# Fitting a nanobody to a greasy sheet with charged neighbors

A patch of exposed β-sheet poses an awkward chemical problem. Its aromatic and aliphatic side chains can be buried profitably, but only by a partner of matching shape, and any charges nearby need either water or a counterpart. The sheet in question belonged to a DUF4136 domain-containing protein from Chlorobiaceae, and the sequence used may be just one domain of it.

The target: MPGGWTTFRSLSDSDQAVFREATSQLLGVKYEPLLVRTQVVAGMNYEYYCLAKVVAPKSTWYPVLVQIFKPLQGKAVVKQIIR

The starting nanobody: QVQLVETGGGLVQTGGSLRLSCKASGRTSSIFAMGWFRQAPGKERDFVAKIYLLFDVTTYADSVKGRFTISRDNASNMVYLLMNNLKPEDTAVYYCAAEDKDLVSEDDKNRQNYWGQGTQVTVSS

In silico complex, binder last:
């Protein structure tokens, strides 16, 4: 069994960096991460509670969960976005 | 506009329990988080607990973890703070607060957009 998930907390600078790394290629939606929790695996799983906004006139913010995996070696990747 | 009204404060002995309630009314559809803050005399207002409404994600100040529980009733626009094992240091005015997704501040992502009037909690030794 992988390690347990932490509780949700504010993002550290490293949490911000992982988020930017994994989401840098996403277009059309702006994501603002508010909270994060982590799970130790072979690497690290991250789950970010975010506000998201479509980049368009008169769009509004909506909450999403963004799940990211950071491998021991390699780039962090988005696994799922739950709305 | 959104109005927040707290109830349930009062005097309780050390080790006792109280449940605070906060009713949100008005244009509440854009509220994505509600929470509780407290202010003791001569102190700054401190975070206590918050619930993020869509996924019911909760966070707590370290000083209240394991003793306080935040919860909500979506049907009635109520948020509750169940406070168990109260201590004299929990004495404060407790404020309900809310965050509005239409008013997100890039400069301060923890900025509360609405505040209630506060309810006094006094824990006697």

Residues are numbered sequentially along each chain, not by an antibody convention. All structures were predicted, and each effect came from comparing modelled interfaces rather than from an experiment.

At the outset, the nanobody's CDR2 lay across target residues F8, L35, Y49, P63, V64, L65 and I82. CDR1 touched the target's L51, while CDR3 reached L51, W61 and the charged K30 and E32. In each round, a script made a pair of changes to the running best, beginning with the starting nanobody.

## Round 1: F55D and K109R

The binder's F55, in CDR2, rested on target Y49, P63, V64, L65 and I82, while K109, in CDR3, formed a salt bridge with target E32. With aspartate and arginine in their places, predicted affinity decreased sharply.

The variant could not be placed on the target with confidence. Arginine kept the positive charge, so the likelier culprit was a carboxylate facing a hydrophobic patch.

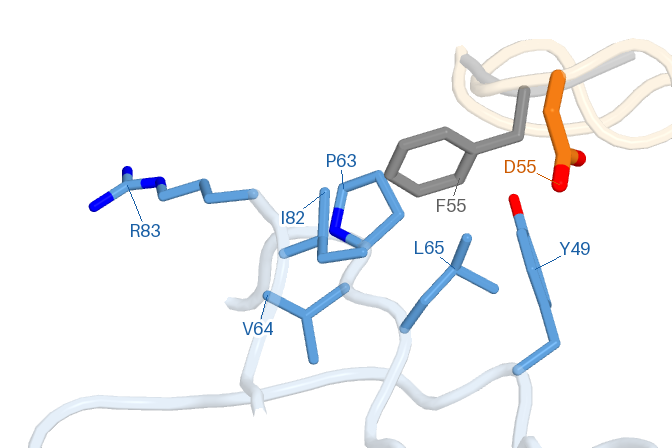
F55D beside target Y49, P63, V64, L65 and I82, with the old side chain in gray, the new one in orange and the target in blue. Throughout, dashed lines are the polar contacts of just the one model drawn; some don't hold up in repeat predictions, and the text doesn't count them.

## Round 2: Y52L and F55M

Both changes swapped a CDR2 aromatic for a nonaromatic hydrophobe. Y52 had touched target L35 and Y49, and F55 had covered the neighboring patch. The pair was predicted to be strongly deleterious.

No reliable binding mode emerged. Hydrophobicity alone apparently was not enough at one or both positions.

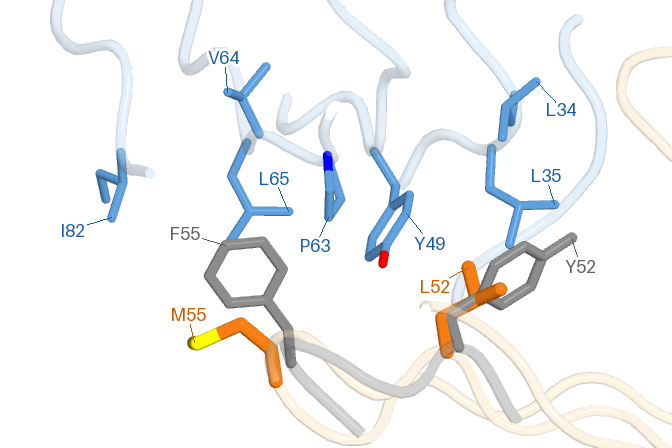
Y52L and F55M near target L35, Y49, P63 and L65.

## Round 3: Y52W and E106M

Here Y52, against target L35 and Y49, grew into tryptophan. Methionine replaced CDR3's E106, which paired with target K30 but also sat near the like charge of E32. The variant was expected to be a weaker binder.

Its placement was uncertain, leaving crowding at 52 and the loss of a charge partner at 106 as possible explanations.

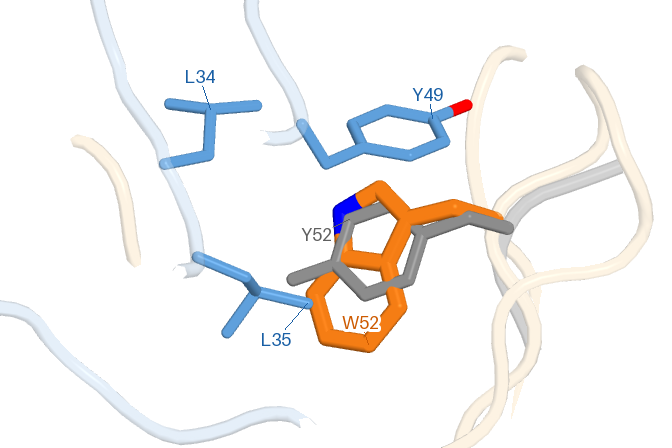
Y52W with target L34, L35 and Y49.

## Round 4: K101F and E106R

In CDR3, K101 leaned on target W61, and E106 bridged to target K30. Adding a ring at the first and reversing the charge at the second was predicted to be roughly neutral.

F101 still touched W61, while R106 found no lasting partner. Either the salt bridge was worth little or the changes offset each other. The starting design remained the running best.

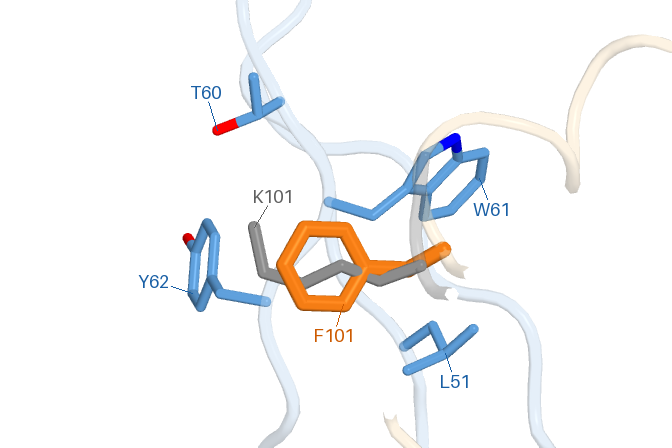
K101F near target L51, W61 and Y62.

## Round 5: Y52L and F55S

Leucine again replaced the Y52 that met target L35 and Y49, this time with serine for the F55 spanning Y49 through I82. A large decrease in predicted affinity followed.

The model offered no dependable pose. Serine is probably too small and polar to cover that patch, though Y52L may have contributed here, as in round 2.

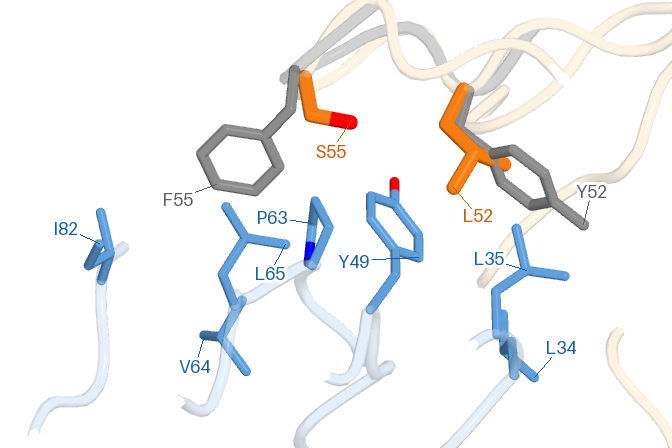
Y52L and F55S, overlaid on the earlier design's pose, with target L35, Y49, V64 and L65.

## Round 6: T59F and V104F

Phenylalanines replaced CDR2's T59, which touched target F8 and L35, and CDR3's V104, which touched target L51 and W61. Predicted affinity increased, and the variant became the running best.

F104 kept the valine's partners and extended to E32 and L34, while F59 lay on R9 and L35. Elsewhere, the binder's L54 gained Y49 and its E106 packed against E32, but F55 slipped off Y49, P63 and V64. The wider reach of F104 plausibly outweighed that loss.

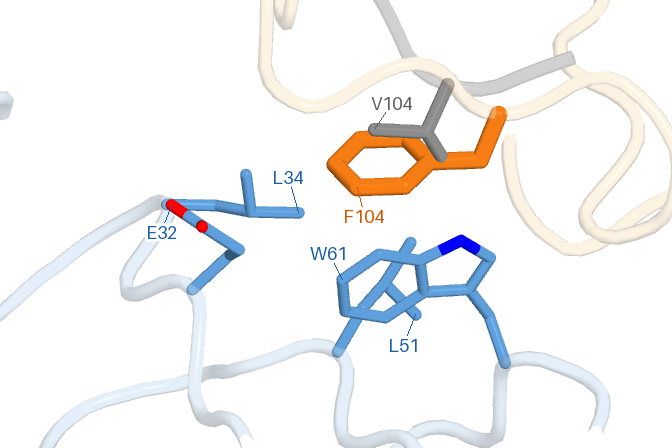
V104F among target E32, L34, L51 and W61.

## Round 7: F59T and K101I

F59, on target R9 and L35, reverted to threonine, and isoleucine replaced K101, which now only grazed target W61. This combination was predicted to be beneficial and was carried forward.

I101 nestled against L51, W61 and Y62, a setting that should suit a branched hydrocarbon. T59 touched L35 and hydrogen-bonded to the backbone of F8, and the binder's F55 recovered Y49 and V64. The gain over the start evidently did not require a ring at 59.

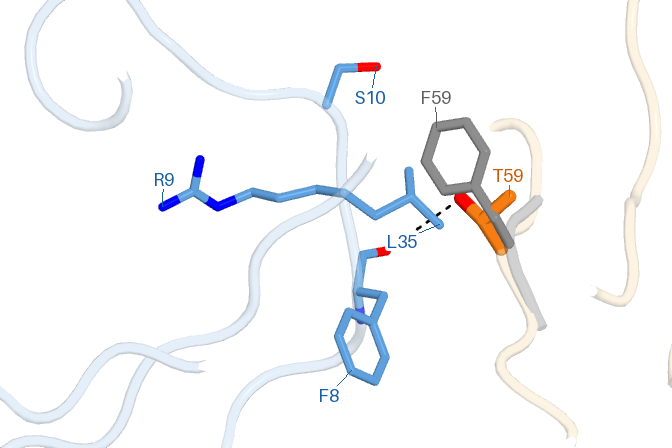
F59T beside target F8, R9, S10 and L35.

## Round 8: F104I and E106L

The binder's F104 covered target E32, L34, L51 and W61, while E106 bridged to K30 and lay against E32 and W61. Making both aliphatic gave what was expected to be a weaker binder.

I104 reached only L51. L106 kept its packing but could not pair with K30, and the binder's K109 lost both E32 and L34. This edge of the interface seemed to have loosened.

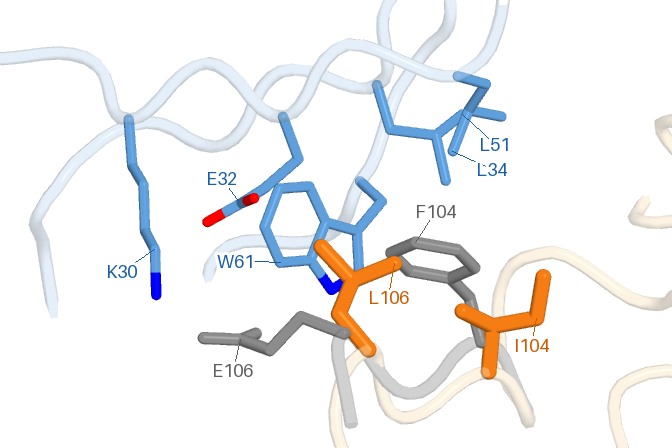
F104I and E106L with target K30, E32, L34, L51 and W61.

## Round 9: I101Y and K109V

Tyrosine replaced I101, which met target L51, W61 and Y62, and valine replaced K109, which paired with target E32 and touched L34. Predicted affinity decreased.

Y101 contacted only W61, as phenylalanine had, suggesting that rings fit this spot less snugly than isoleucine. The short, uncharged V109 made no consistent contact, and the binder's F55 also let go of I82.

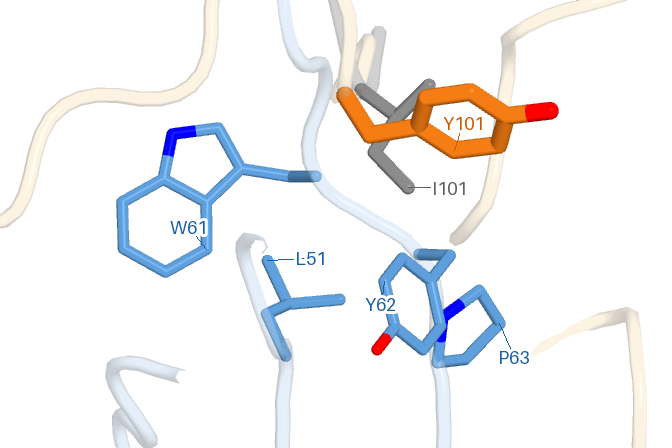
I101Y near target L51, W61, Y62 and P63.

## Round 10: L54I and F55V

These CDR2 neighbors both became β-branched. L54 had rested on target P63, and F55 on Y49, V64, L65, I82 and R83. The result was expected to be a much weaker binder.

I54 still met P63, but V55 held only Y49. Valine's inability to span the patch was the most likely cause.

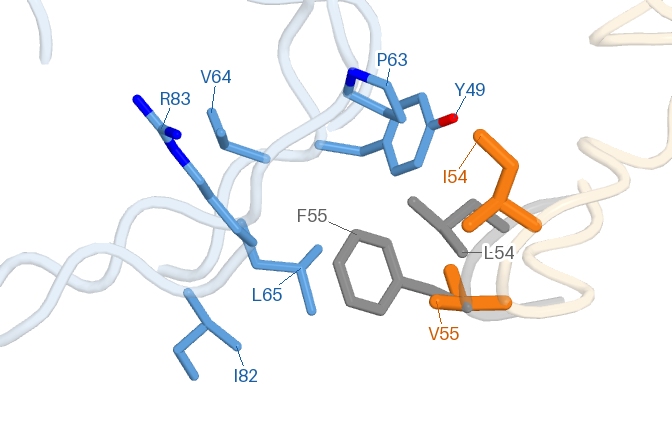
L54I and F55V with target Y49, P63, V64, L65 and I82.

## Round 11: L54F and F104M

A ring was added at L54, beside target P63, and removed at F104, over target E32, L34, L51 and W61. Together the changes were predicted to be highly deleterious.

F54 found nothing beyond P63. M104 kept only L51 and W61, and the binder's I101 came away from L51. A flexible chain may have supported the CDR3 packing less well than a flat ring.

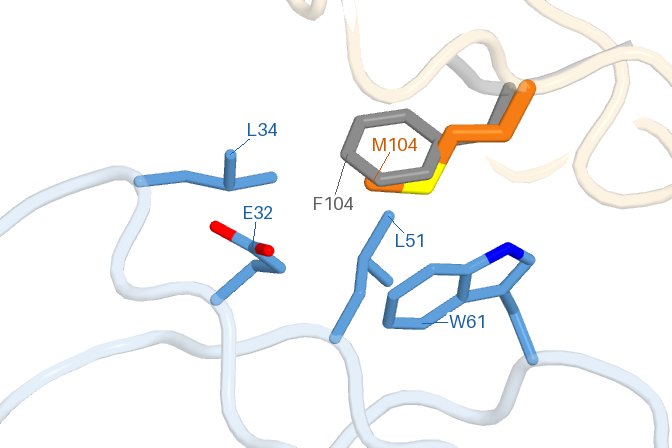
F104M with target E32, L34, L51 and W61.

## Round 12: Y52D and L54K

Two opposite charges entered CDR2, replacing Y52, which touched target L35 and Y49, and L54, which touched target P63. Predicted affinity increased substantially, making this the running best.

D52 gave up L35 but stayed against Y49 and hydrogen-bonded to it, while K54 lay on P63. The binder's T59 traded its backbone hydrogen bond for packing on F8. A carboxylate is a good acceptor for a tyrosine hydroxyl, and lysine can pack with its stem while its tip stays in water. Those contacts only partly explained so large a gain, and neither change was tested alone.

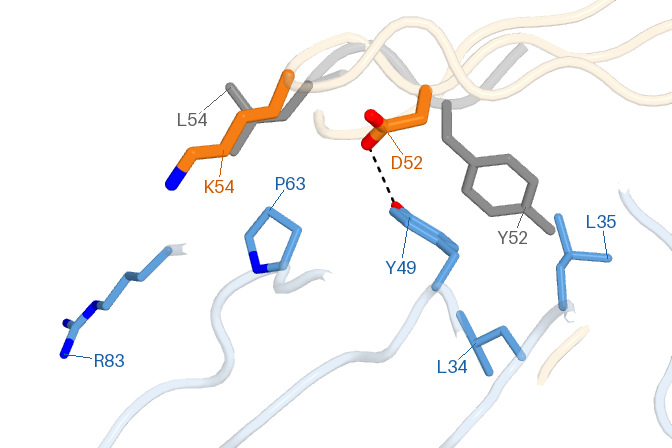
Y52D and L54K near target L35, Y49, P63 and R83.

## Round 13: K54L and E106Y

K54, on target P63, returned to leucine. Tyrosine replaced E106, the partner of target K30 and neighbor of E32 and W61. The pair was predicted to be very deleterious.

With no trustworthy pose to inspect, the cause stayed open. Lysine may have mattered at 54, or tyrosine may have fitted poorly at 106.

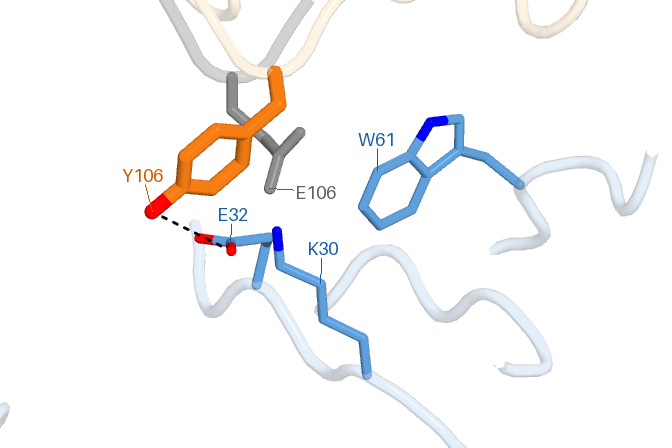
E106Y beside target K30, E32 and W61.

## Round 14: V57N and F104N

Asparagine replaced both CDR2's V57, which touched target F8 and Y49, and F104, which covered target E32, L34, L51 and W61. There was a steep decrease in predicted affinity.

The model could not settle on a complex. Polar amides were presumably poor substitutes on these largely nonpolar surfaces.

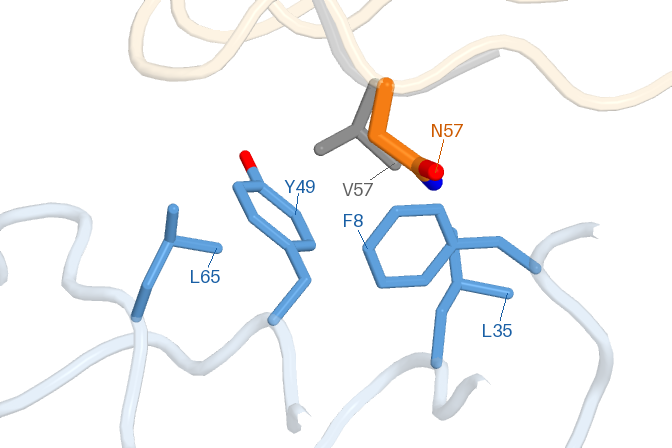
V57N, overlaid on the earlier design's pose, with target F8, L35, Y49 and L65.

## Round 15: D52P and F104L

Proline replaced D52, the hydrogen-bond partner of target Y49, and leucine replaced the F104 ring stretching from target E32 and L34 to L51 and W61. This variant was expected to be a far weaker binder.

P52 touched Y49 without the hydrogen bond, and L104 retained just L51 and W61. The binder's K54 also left P63, hinting that proline had disturbed the loop.

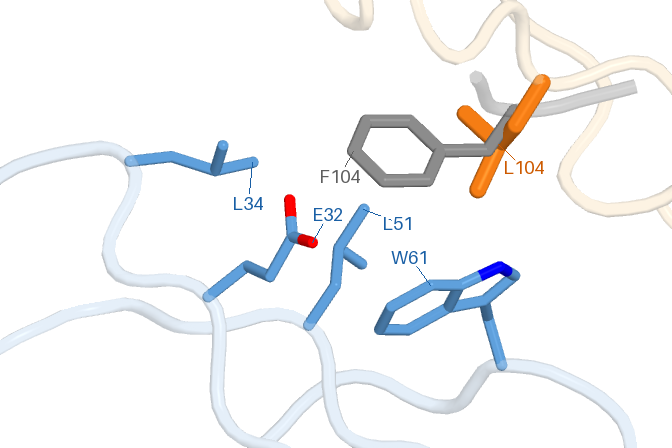
F104L among target E32, L34, L51 and W61.

## Round 16: F32V and K54R

The binder's F32, in CDR1, rested on target L51, and K54 on target P63. When they became valine and arginine, predicted affinity decreased greatly.

V32 lost L51 and merely brushed Y49. R54 kept P63 and added a hydrogen bond to the backbone of R83, so the missing ring looked the likelier cause.

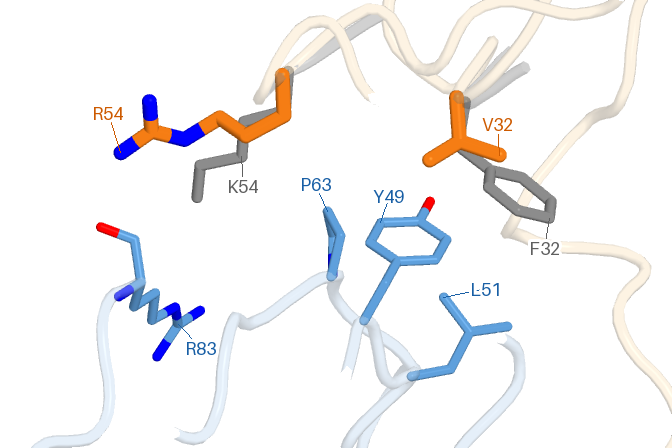
F32V and K54R with target Y49, L51, P63 and R83.

## Round 17: D52G and I101R

Glycine removed the side chain that bonded to target Y49, while arginine replaced the isoleucine against target L51, W61 and Y62. The changes were predicted to be deleterious.

G52 scarcely reached Y49. R101 packed on W61 and hydrogen-bonded to its backbone, but lost L51 and Y62. The new bond apparently could not repay the combined losses.

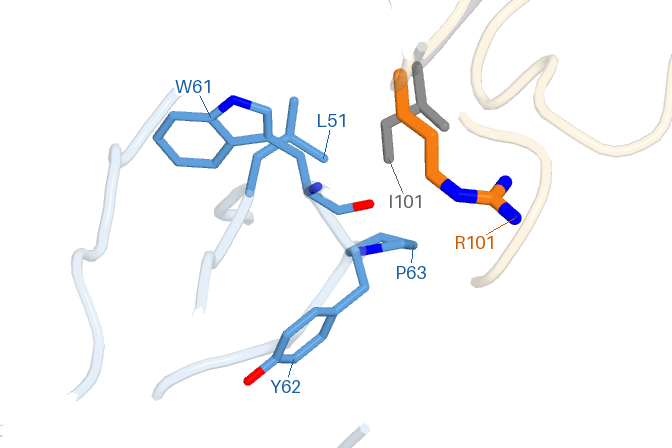
I101R near target L51, W61, Y62 and P63.

## Round 18: K54R and F104L

Two earlier changes met, with arginine for K54 on target P63 and leucine for F104 on target E32, L34, L51 and W61. The expected result was a weaker binder.

R54 again bonded to the R83 backbone. L104 held only W61, although the binder's K109 picked up L51 and W61. The decrease was milder than in rounds 15 and 16, suggesting that D52P and F32V had carried costs of their own.

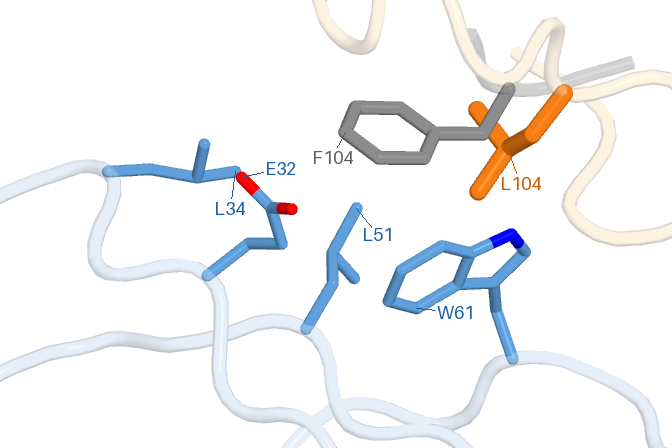
F104L beside target E32, L34, L51 and W61.

## Round 19: F55V and I101P

Valine replaced F55, on target Y49, P63, V64, L65 and I82, and proline replaced I101, on target L51, W61 and Y62. Predicted affinity decreased drastically.

No convincing pose remained. The changes probably stripped packing from CDR2 and CDR3 at once, and proline may also have reshaped the latter.

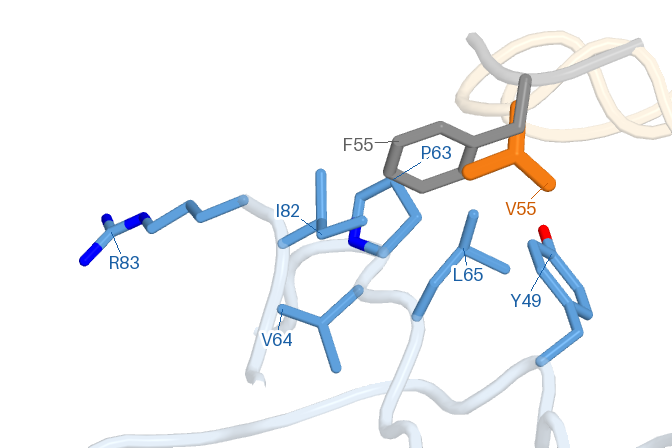
F55V, overlaid on the earlier design's pose, with target Y49, P63, V64, L65 and I82.

## The overall best

The design from round 12 finished on top, carrying Y52D, L54K, K101I and V104F. Its interface was modelled with confidence, and it was expected to be a much stronger binder than the start.

Its sequence: QVQLVETGGGLVQTGGSLRLSCKASGRTSSIFAMGWFRQAPGKERDFVAKIDLKFDVTTYADSVKGRFTISRDNASNMVYLLMNNLKPEDTAVYYCAAEDIDLFSEDDKNRQNYWGQGTQVTVSS

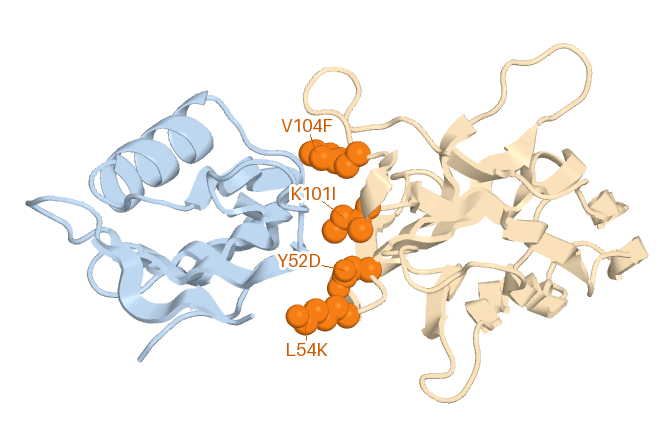
The whole final complex, with the target in pale blue, the binder in pale orange and side chains that differ from the start as orange spheres.

## What this target wants

The predictions favored two phenylalanines as anchors: binder F55 over target Y49, P63, V64, L65 and I82, and binder F104 across target E32, L34, L51 and W61. Every variant that removed either ring had lower predicted affinity, even when the substitute was hydrophobic.

Around them, the models preferred a branched aliphatic residue at binder position 101, against target L51, W61 and Y62. They also retained binder F32 on target L51, V57 on F8 and Y49, and T59 on F8 and L35. Polar residues suited CDR2 in one particular pairing, with a short acceptor at 52 for target Y49 and lysine at 54 along P63. At the charged edge, binder E106 and K109 matched target K30 and E32, though the case for E106 was softened by the neutral prediction in round 4.

Because changes always came in pairs, these preferences are inferences. With that caveat, the predictions argued against shrinking the aromatic anchors, placing polar groups at 55, 57 or 104, putting proline at 52 or 101, and trading broad packing for a single hydrogen bond.